A binder to this archaeal DUF424 domain-containing protein faces a chemically mixed surface. Aromatic and aliphatic side chains on its strands and helices lie among amides, carboxylates and arginines. The problem is to cover the nonpolar patches without stripping water from polar groups and leaving them unpaired.

Target sequence: MLVRIHEVEQQGFKEIVVALCDTELIGKTLSDDFFVNPRFYQGEHLRNKRALDVIRGASMVNAIGNKSVSFLIKHGFVKENETVRIDGVMHAQIFVVEERRT

Starting antibody Fv: VH: DVQLQESGPSLVKPSQTLSLTCSVTGDPIDFMGWSWIRKFPGNRLEYMGYVFFFGQTLYNPSLKSRISITRDTSKNQYYLDLNSVTTEDTATYYCANYLLSYWGQGTLVTVSA VL: DIVLTQSPATLSVTPGNSVSLSCRASQSISTRLHWYQQKSHESPRLLIKAASTLESGIPSRFSGSGSGTDFTLSINSVETEDFGMYFCQQSDNLPYTFGGGTKLEIK

The predicted pose of the binder on its target:
Amino acid sequence: MLVRIHEVEQQGFKEIVVALCDTELIGKTLSDDFFVNPRFYQGEHLRNKRALDVIRGASMVNAIGNKSVSFLIKHGFVKENETVRIDGVMHAQIFVVEERRT
Amino acid sequence: DVQLQESGPSLVKPSQTLSLTCSVTGDPIDFMGWSWIRKFPGNRLEYMGYVFFFGQTLYNPSLKSRISITRDTSKNQYYLDLNSVTTEDTATYYCANYLLSYWGQGTLVTVSA
Amino acid sequence: DIVLTQSPATLSVTPGNSVSLSCRASQSISTRLHWYQQKSHESPRLLIKAASTLESGIPSRFSGSGSGTDFTLSINSVETEDFGMYFCQQSDNLPYTFGGGTKLEIK
Repeated sequence: MLVRIHEVEQQGFKEIVVALCDTELIGKTLSDDFFVNPRFYQGEHLRNKRALDVIRGASMVNAIGNKSVSFLIKHGFVKENETVRIDGVMHAQIFVVEERRT
Repeated sequence: DVQLQESGPSLVKPSQTLSLTCSVTGDPIDFMGWSWIRKFPGNRLEYMGYVFFFGQTLYNPSLKSRISITRDTSKNQYYLDLNSVTTEDTATYYCANYLLSYWGQGTLVTVSA
Repeated sequence: DIVLTQSPATLSVTPGNSVSLSCRASQSISTRLHWYQQKSHESPRLLIKAASTLESGIPSRFSGSGSGTDFTLSINSVETEDFGMYFCQQSDNLPYTFGGGTKLEIK
């Protein structure tokens, strides 16, 4: 799972956007239209603890790939029914909320 | 809250390009991805495609590269261009967020000679 | 593309009676099915997300059920304000697709 951090400015607001991507998807085109663009998705392999810290610090997460989206589901960032598939590949765009706690 | 407003011409001639603007206001955290949807006469809805804030797009294959969705982050606007229109492109056009939970009010575009 | 088939196409009902609207998917979509209401001259309004989760601000007389391929929107004790078009929409695969709609009208 590759992790890429983007700092983005929109309407004078700065946002931290984290891209998650399964390594094998980089540069592929899904459904003849969705380009898994390395400029957005190509990042670094991080240990799970570091990846979680990066995700928790984000405003938004964009994930492509079954491993990347399953990582978000496993750690409570998104529910399975809040995800979508592109050519059988899982995709999620989410606003980051702290991990579920009681 | 997110508010969306479509604008553009209500009449377009066949073979021309249909061009619409969606103006977005509200909480910036809701700006992850933006969609265009159209409703034909007879109540059929069609998802046209979306643009992600970084410029990544996905289009409905039925529109066969006639479609372009772009954005201008400095104006907080995104755009629909539909090339080579026919009378079959007459519809009410909506902009919406990625999850389709916020919709604009819609704009009717008629394609007629 | 995932085809969503809504039935019936038109449903006539006397206010106060209960109704159920059907949406069937051409393949399993888990619970990634959403319901919208559209009244004349209005934009679609999200009623139910993820098959069964009532959207904030939607009256509790609306409920949704189903998973896989068969989904139902139920309206208990229809009110005059409920007449209009109802659409299902799948979010299992992009591009999103919509059902053909059910028109709910006064009998």

HC and LC mark residues of the antibody's heavy and light chains, and all other residues belong to the target. Numbering runs sequentially along each chain. The structures, and every verdict on whether binding rises, falls or holds, come from computation rather than measurement. Each round modifies the running best, initially the starting design.

## Round 1: HC 52 and 59, LC 94

HC F52Q/Y59I with LC L94F gives a large predicted loss. In the starting design, HC F52 rests against target F40, N62 and Q93, HC Y59 against D33, and LC L94 against V84 and I86. The variant cannot be placed reliably. Lost aromatic surface or crowding by the larger LC side chain could be responsible, but the effects cannot be separated.

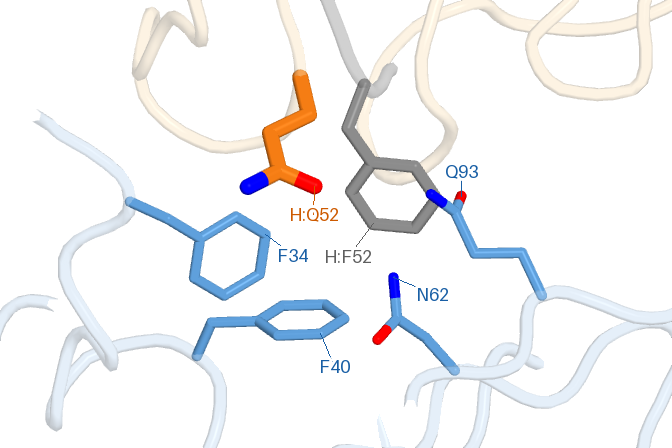
HC F52Q is shown with the old side chain gray, the new one orange, and target F34, F40, N62 and Q93 blue. These views use one predicted model apiece and draw its polar contacts as dashes; some don't hold up in repeat predictions, and the text doesn't count them.

## Round 2: LC 92 and 96

Predicted affinity is far lower with LC D92N/Y96S. LC D92, in CDR-L3, holds target R85 through a salt bridge and a backbone hydrogen bond, while LC Y96 only grazes V84. Asparagine keeps aspartate's shape without its charge, so a missing ion pair is a plausible cause, although no dependable structure emerges.

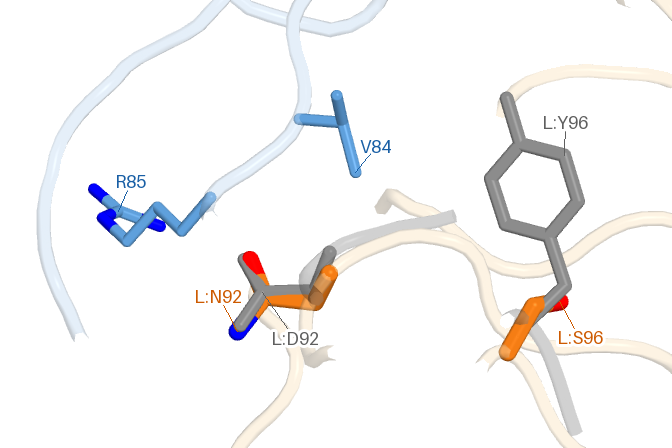
LC D92N/Y96S is overlaid on the earlier pose beside target V84 and R85.

## Round 3: HC 56, 57 and 59

HC Q56L/T57L/Y59N brings a large predicted loss. In CDR-H2, HC Q56 lies against target F34 and hydrogen-bonds to the F35 backbone, HC T57 makes only glancing contact, and HC Y59 meets D33 through packing and a backbone hydrogen bond. The replacements redistribute polarity along this stretch, and the resulting model is too uncertain to show which matters.

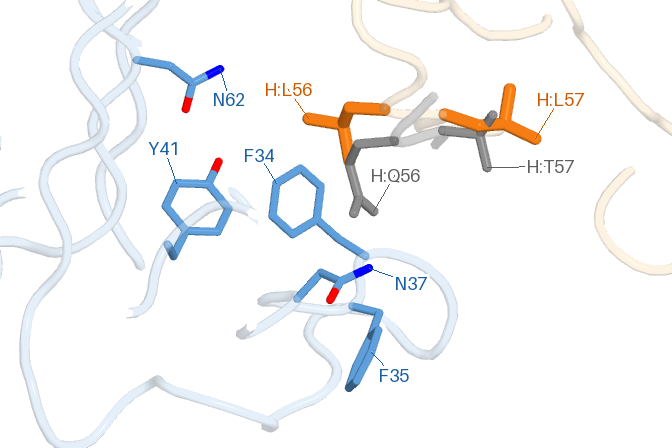
HC Q56L/T57L is overlaid on the earlier pose near target F34, F35 and N37.

## Round 4: HC 52, LC 92

Combining HC F52G with LC D92N lowers predicted affinity sharply. Glycine removes the ring that meets target F40, N62 and Q93, while asparagine removes the charge facing R85. Either could account for the absence of a well-defined complex.

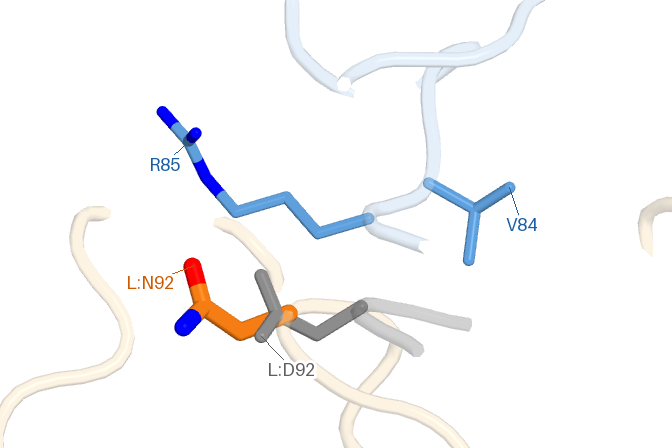
LC D92N appears with target V84 and R85.

## Round 5: HC 54, LC 91

A large predicted loss follows HC F54N with LC S91V. HC F54 sits against target H6 and F40, whereas LC S91 scarcely reaches T83 and V84. The variant's placement is uncertain, but a small amide is probably a poor substitute for a ring among aromatic neighbours. The valine may also contribute.

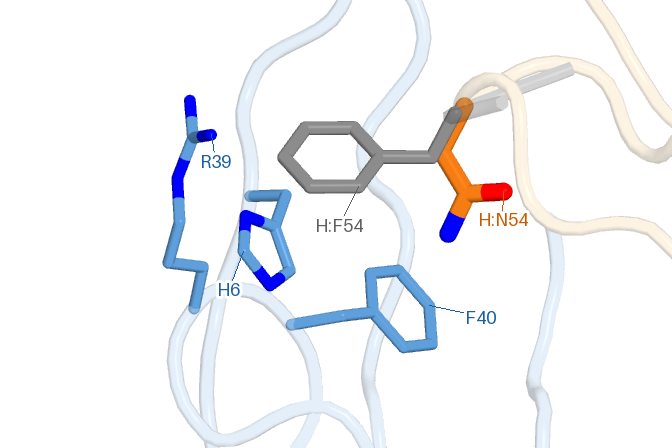
HC F54N is superimposed on the earlier pose with target H6, R39 and F40.

## Round 6: HC 98, LC 94

With HC Y98Q and LC L94N, predicted affinity is much lower. HC Y98, in CDR-H3, leans on target Q93, and LC L94 covers the aliphatic V84 and I86. Both become smaller amides, which cost more to desolvate than hydrocarbon. Poorer packing is a reasonable inference, though the new contacts are unresolved.

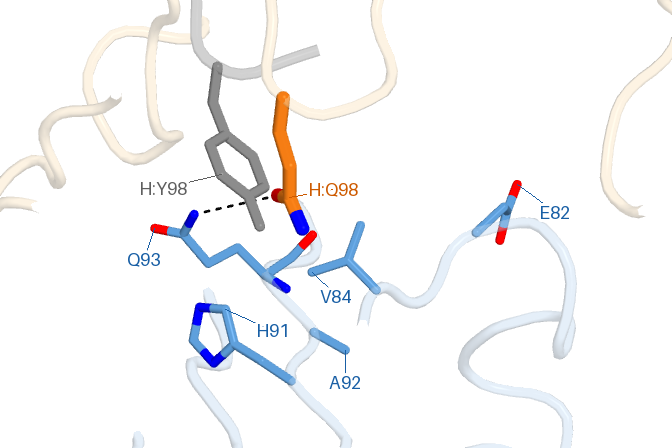
HC Y98Q is drawn among target E82, V84, H91 and Q93.

## Round 7: HC 50 and 59

HC Y50W/Y59Q produces a large predicted loss. HC Y50 lightly brushes target F34, H91 and Q93, and HC Y59 lies on D33. Tryptophan may be too bulky, or the ring beside D33 may be missed. Without a credible binding geometry, the question stays open.

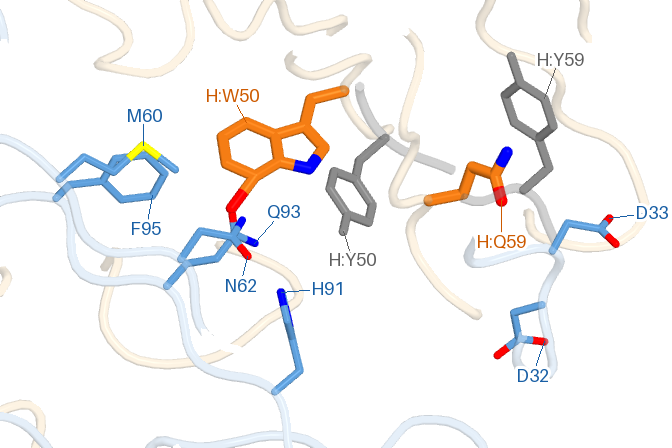
HC Y50W/Y59Q is shown with target D32, D33, N62, H91 and Q93.

## Round 8: LC 50 and 92

Predicted affinity falls steeply with LC A50P/D92I. LC A50 hardly reaches target N81, while LC D92 pairs with R85. Isoleucine cannot form that salt bridge, and proline may distort the CDR-L2 backbone. The variant has no reliable placement to distinguish these explanations.

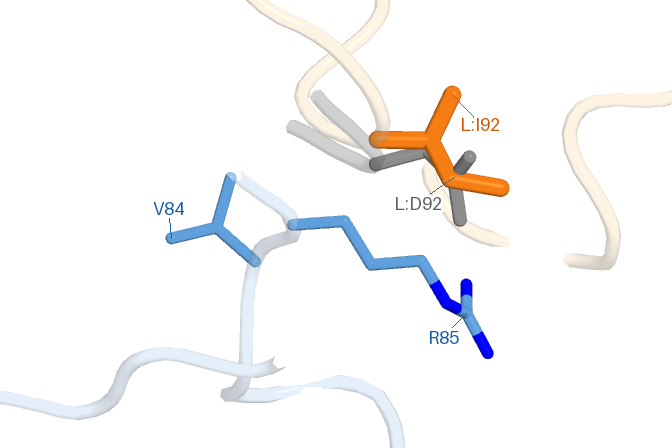
LC D92I is overlaid on the earlier pose next to target V84 and R85.

## Round 9: HC 58

HC L58F alone causes a large predicted loss. The leucine makes only marginal contact with target D33, F34 and I86, yet its replacement leaves no convincing complex. Those contacts do not explain so large an effect, though a rigid ring may simply lack room.

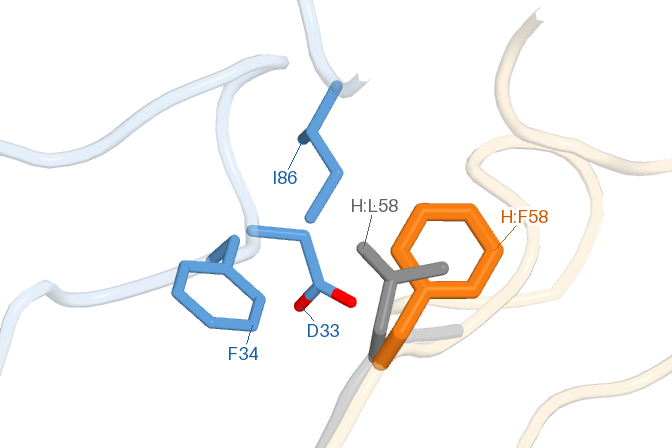
HC L58F is superimposed on the earlier pose among target D33, F34 and I86.

## Round 10: LC 50

LC A50L gives a predicted gain and becomes the running best. Where alanine only skims target N81, leucine packs against it. The longer side chain probably fills spare space, and even a polar residue offers surface for van der Waals contact. Elsewhere, framework HC N76 gains a hydrogen bond to Q10, which may contribute.

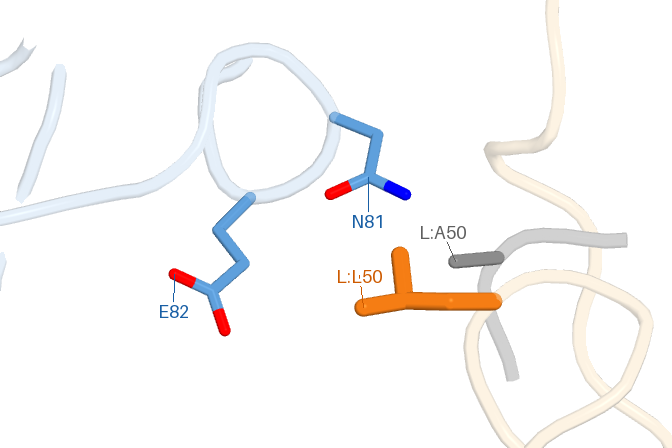
LC A50L appears beside target N81 and E82.

## Round 11: LC 92

LC D92Y makes predicted affinity far lower. Aspartate's salt bridge and backbone hydrogen bond to target R85 give way to an ill-defined complex. This replacement isolates the position. Tyrosine's bulk may matter, but loss of negative charge is the feature it shares with the earlier asparagine and isoleucine variants.

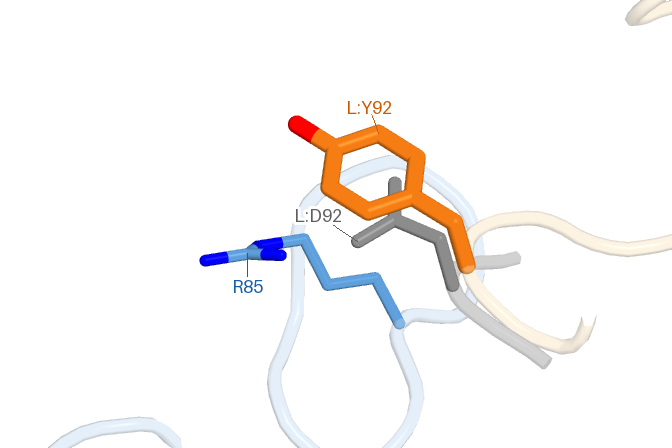
LC D92Y is overlaid on the earlier pose with target R85.

## Round 12: LC 32

The result of LC R32Q is a large predicted loss. This CDR-L1 arginine hydrogen-bonds to the backbones of target E80 and T83 and to the T83 side chain. Glutamine keeps the packing on N81 but, of these bonds, only that to the T83 backbone. Heavy-chain contacts also shift: HC F52 trades F40 for F34 and H91, HC M32 loses I94, and HC F53 loses V17. Arginine's reach and hydrogen-bond donors apparently outweigh any repulsion from nearby target R85.

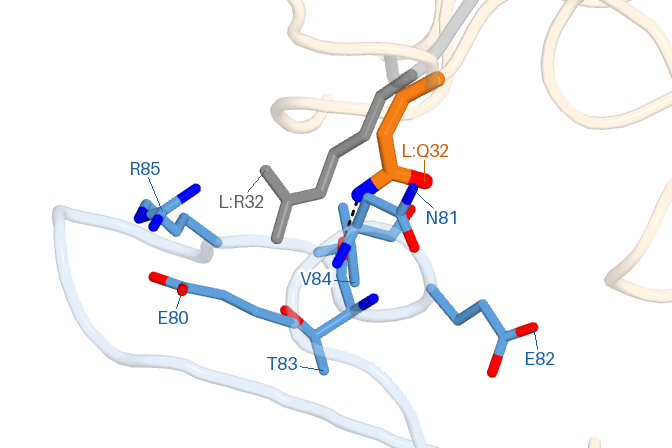
LC R32Q is drawn along target residues E80 to R85.

## Round 13: HC 32, LC 32 and 93

HC M32Q with LC R32N/N93E greatly reduces predicted affinity. HC M32 nestles against target M60, Q93 and I94, LC R32 bonds to E80 and T83, and LC N93 grazes V84 and R85. The new contacts cannot be assigned. Shortening the arginine probably hurts as in round 12, and a polar replacement for methionine may add to the cost.

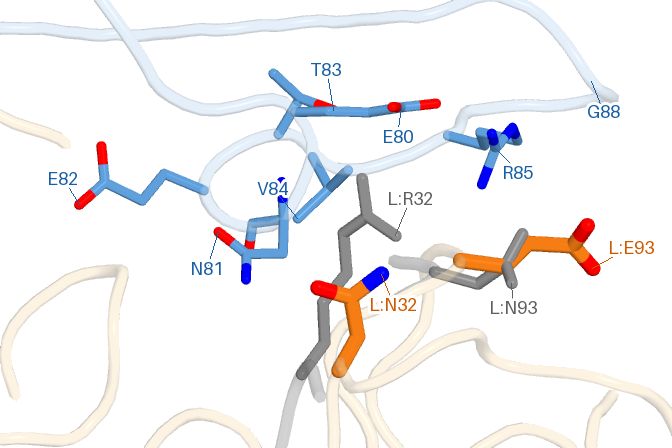
LC R32N/N93E is shown with target E80 to R85 and G88.

## Round 14: HC 31 and 98, LC 31

HC F31N/Y98Q with LC T31V yields a large predicted loss. In the running best, HC F31 contacts target Q10 and M60, HC Y98 contacts Q93, and LC T31 hydrogen-bonds to N81. The replacements remove both rings and the threonine hydroxyl. No trustworthy complex results, and no single change can be blamed.

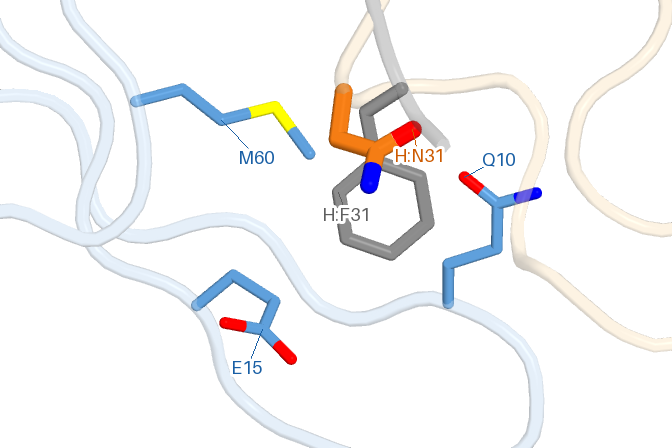
HC F31N is superimposed on the earlier pose near target Q10, E15 and M60.

## Round 15: HC 28 and 31

Predicted affinity is higher with HC P28R/F31L, and both CDR-H1 replacements are carried forward. Proline only brushes target Q10, Q11 and F13, whereas arginine lies against F13 and forms a salt bridge with E15. Leucine keeps phenylalanine's contact with M60 and exchanges Q10 for E15 and V17. HC M32 also gains a backbone hydrogen bond to Q93. Charge pairing and a better aliphatic fit may both help, but neither is tested alone.

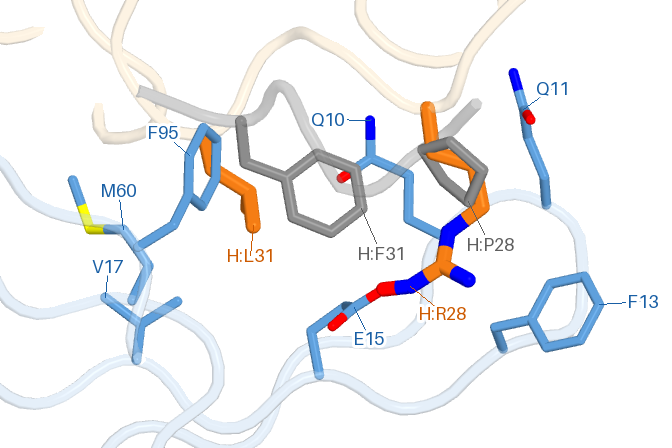
HC P28R/F31L appears with target Q10, F13, E15, V17 and M60.

## Round 16: HC 27, 29 and 56

HC D27Q/I29A/Q56I brings a predicted gain, and all three replacements enter the running best. HC Q56, by now only skimming target F35 and N37, becomes an isoleucine packed against F34, N37 and F40. HC Q27 gains a faint contact with Q11, and HC A29 gives up one with Q10. Packing is lost between HC M32 and I94 and between HC Y59 and D33.

Covering the aromatic patch is the likeliest benefit, though it is not isolated. The similarly nonpolar HC Q56L accompanies a predicted loss in round 3, so side-chain shape or the surrounding replacements presumably matter too.

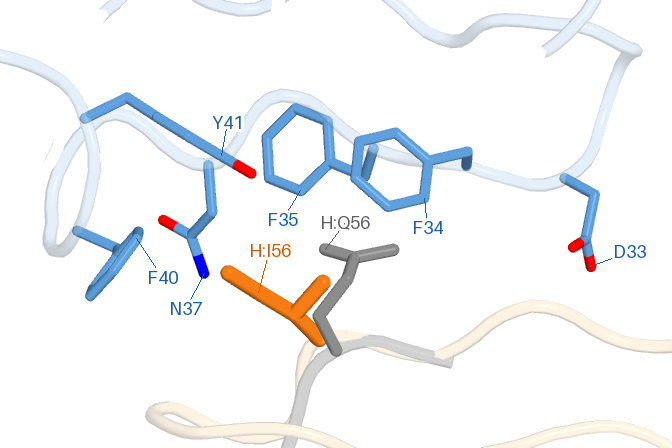
HC Q56I is drawn among target F34, F35, N37 and F40.

## Round 17: LC 32, 92 and 93

LC R32Q/D92Y/N93K leaves predicted affinity far lower. LC R32 now has a salt bridge to target E80 alongside its hydrogen bonds, LC D92 pairs with R85, and LC N93 lightly touches V84 and R85. The variant cannot be positioned with confidence. Its first two replacements each give large predicted losses alone, and lysine may add repulsion near R85.

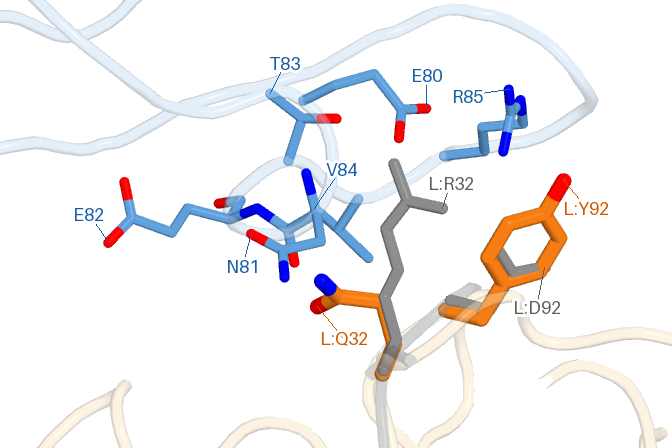
LC R32Q/D92Y is overlaid on the earlier pose along target E80 to R85.

## What the predictions favor

The best design overall is that of round 16, carrying HC D27Q/P28R/I29A/F31L/Q56I and LC A50L. Its predicted affinity is far higher than that of the start, and its interface is modelled with confidence.

Final sequence: VH: DVQLQESGPSLVKPSQTLSLTCSVTGQRADLMGWSWIRKFPGNRLEYMGYVFFFGITLYNPSLKSRISITRDTSKNQYYLDLNSVTTEDTATYYCANYLLSYWGQGTLVTVSA VL: DIVLTQSPATLSVTPGNSVSLSCRASQSISTRLHWYQQKSHESPRLLIKLASTLESGIPSRFSGSGSGTDFTLSINSVETEDFGMYFCQQSDNLPYTFGGGTKLEIK

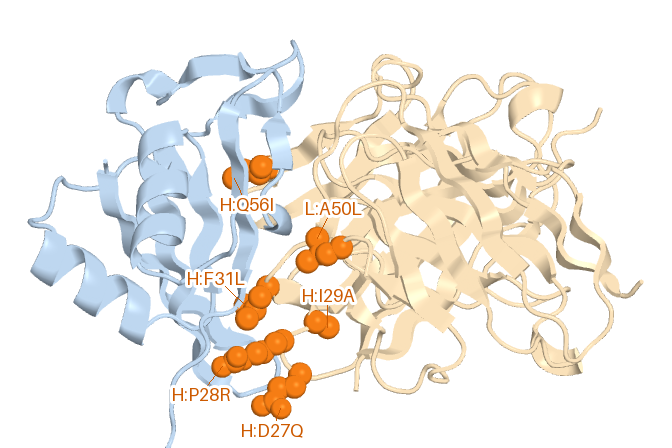
The final complex shows the target pale blue and the binder pale orange, with side chains that differ from the start as orange spheres.

On the light chain, the predictions favor specific polar partners for target E80 to R85. Arginine at LC 32 bonds to E80 and T83, and aspartate at LC 92 pairs with R85. Beside them, leucine at LC 50 covers N81. Single replacements support all three choices. LC T31 on N81 and LC L94 on V84 and I86 complete this region, with less direct evidence.

On the heavy chain, they favor nonpolar side chains of fitting size: phenylalanines at HC 52 and 54 and isoleucine at HC 56 around target F40, leucine at HC 58 against F34 and I86, and HC L31 and HC M32 over M60 and F95. Arginine at HC 28 supplies a partner for E15. Apart from HC 58, these preferences rest on combined replacements.

The predictions argue against neutralizing LC 32 or LC 92, exchanging packed hydrophobic residues for small polar ones, and enlarging HC 58 to an aromatic ring. They favor keeping the established charge pairs and packing while adding contact at lightly engaged positions, where the new side chain has room to fit.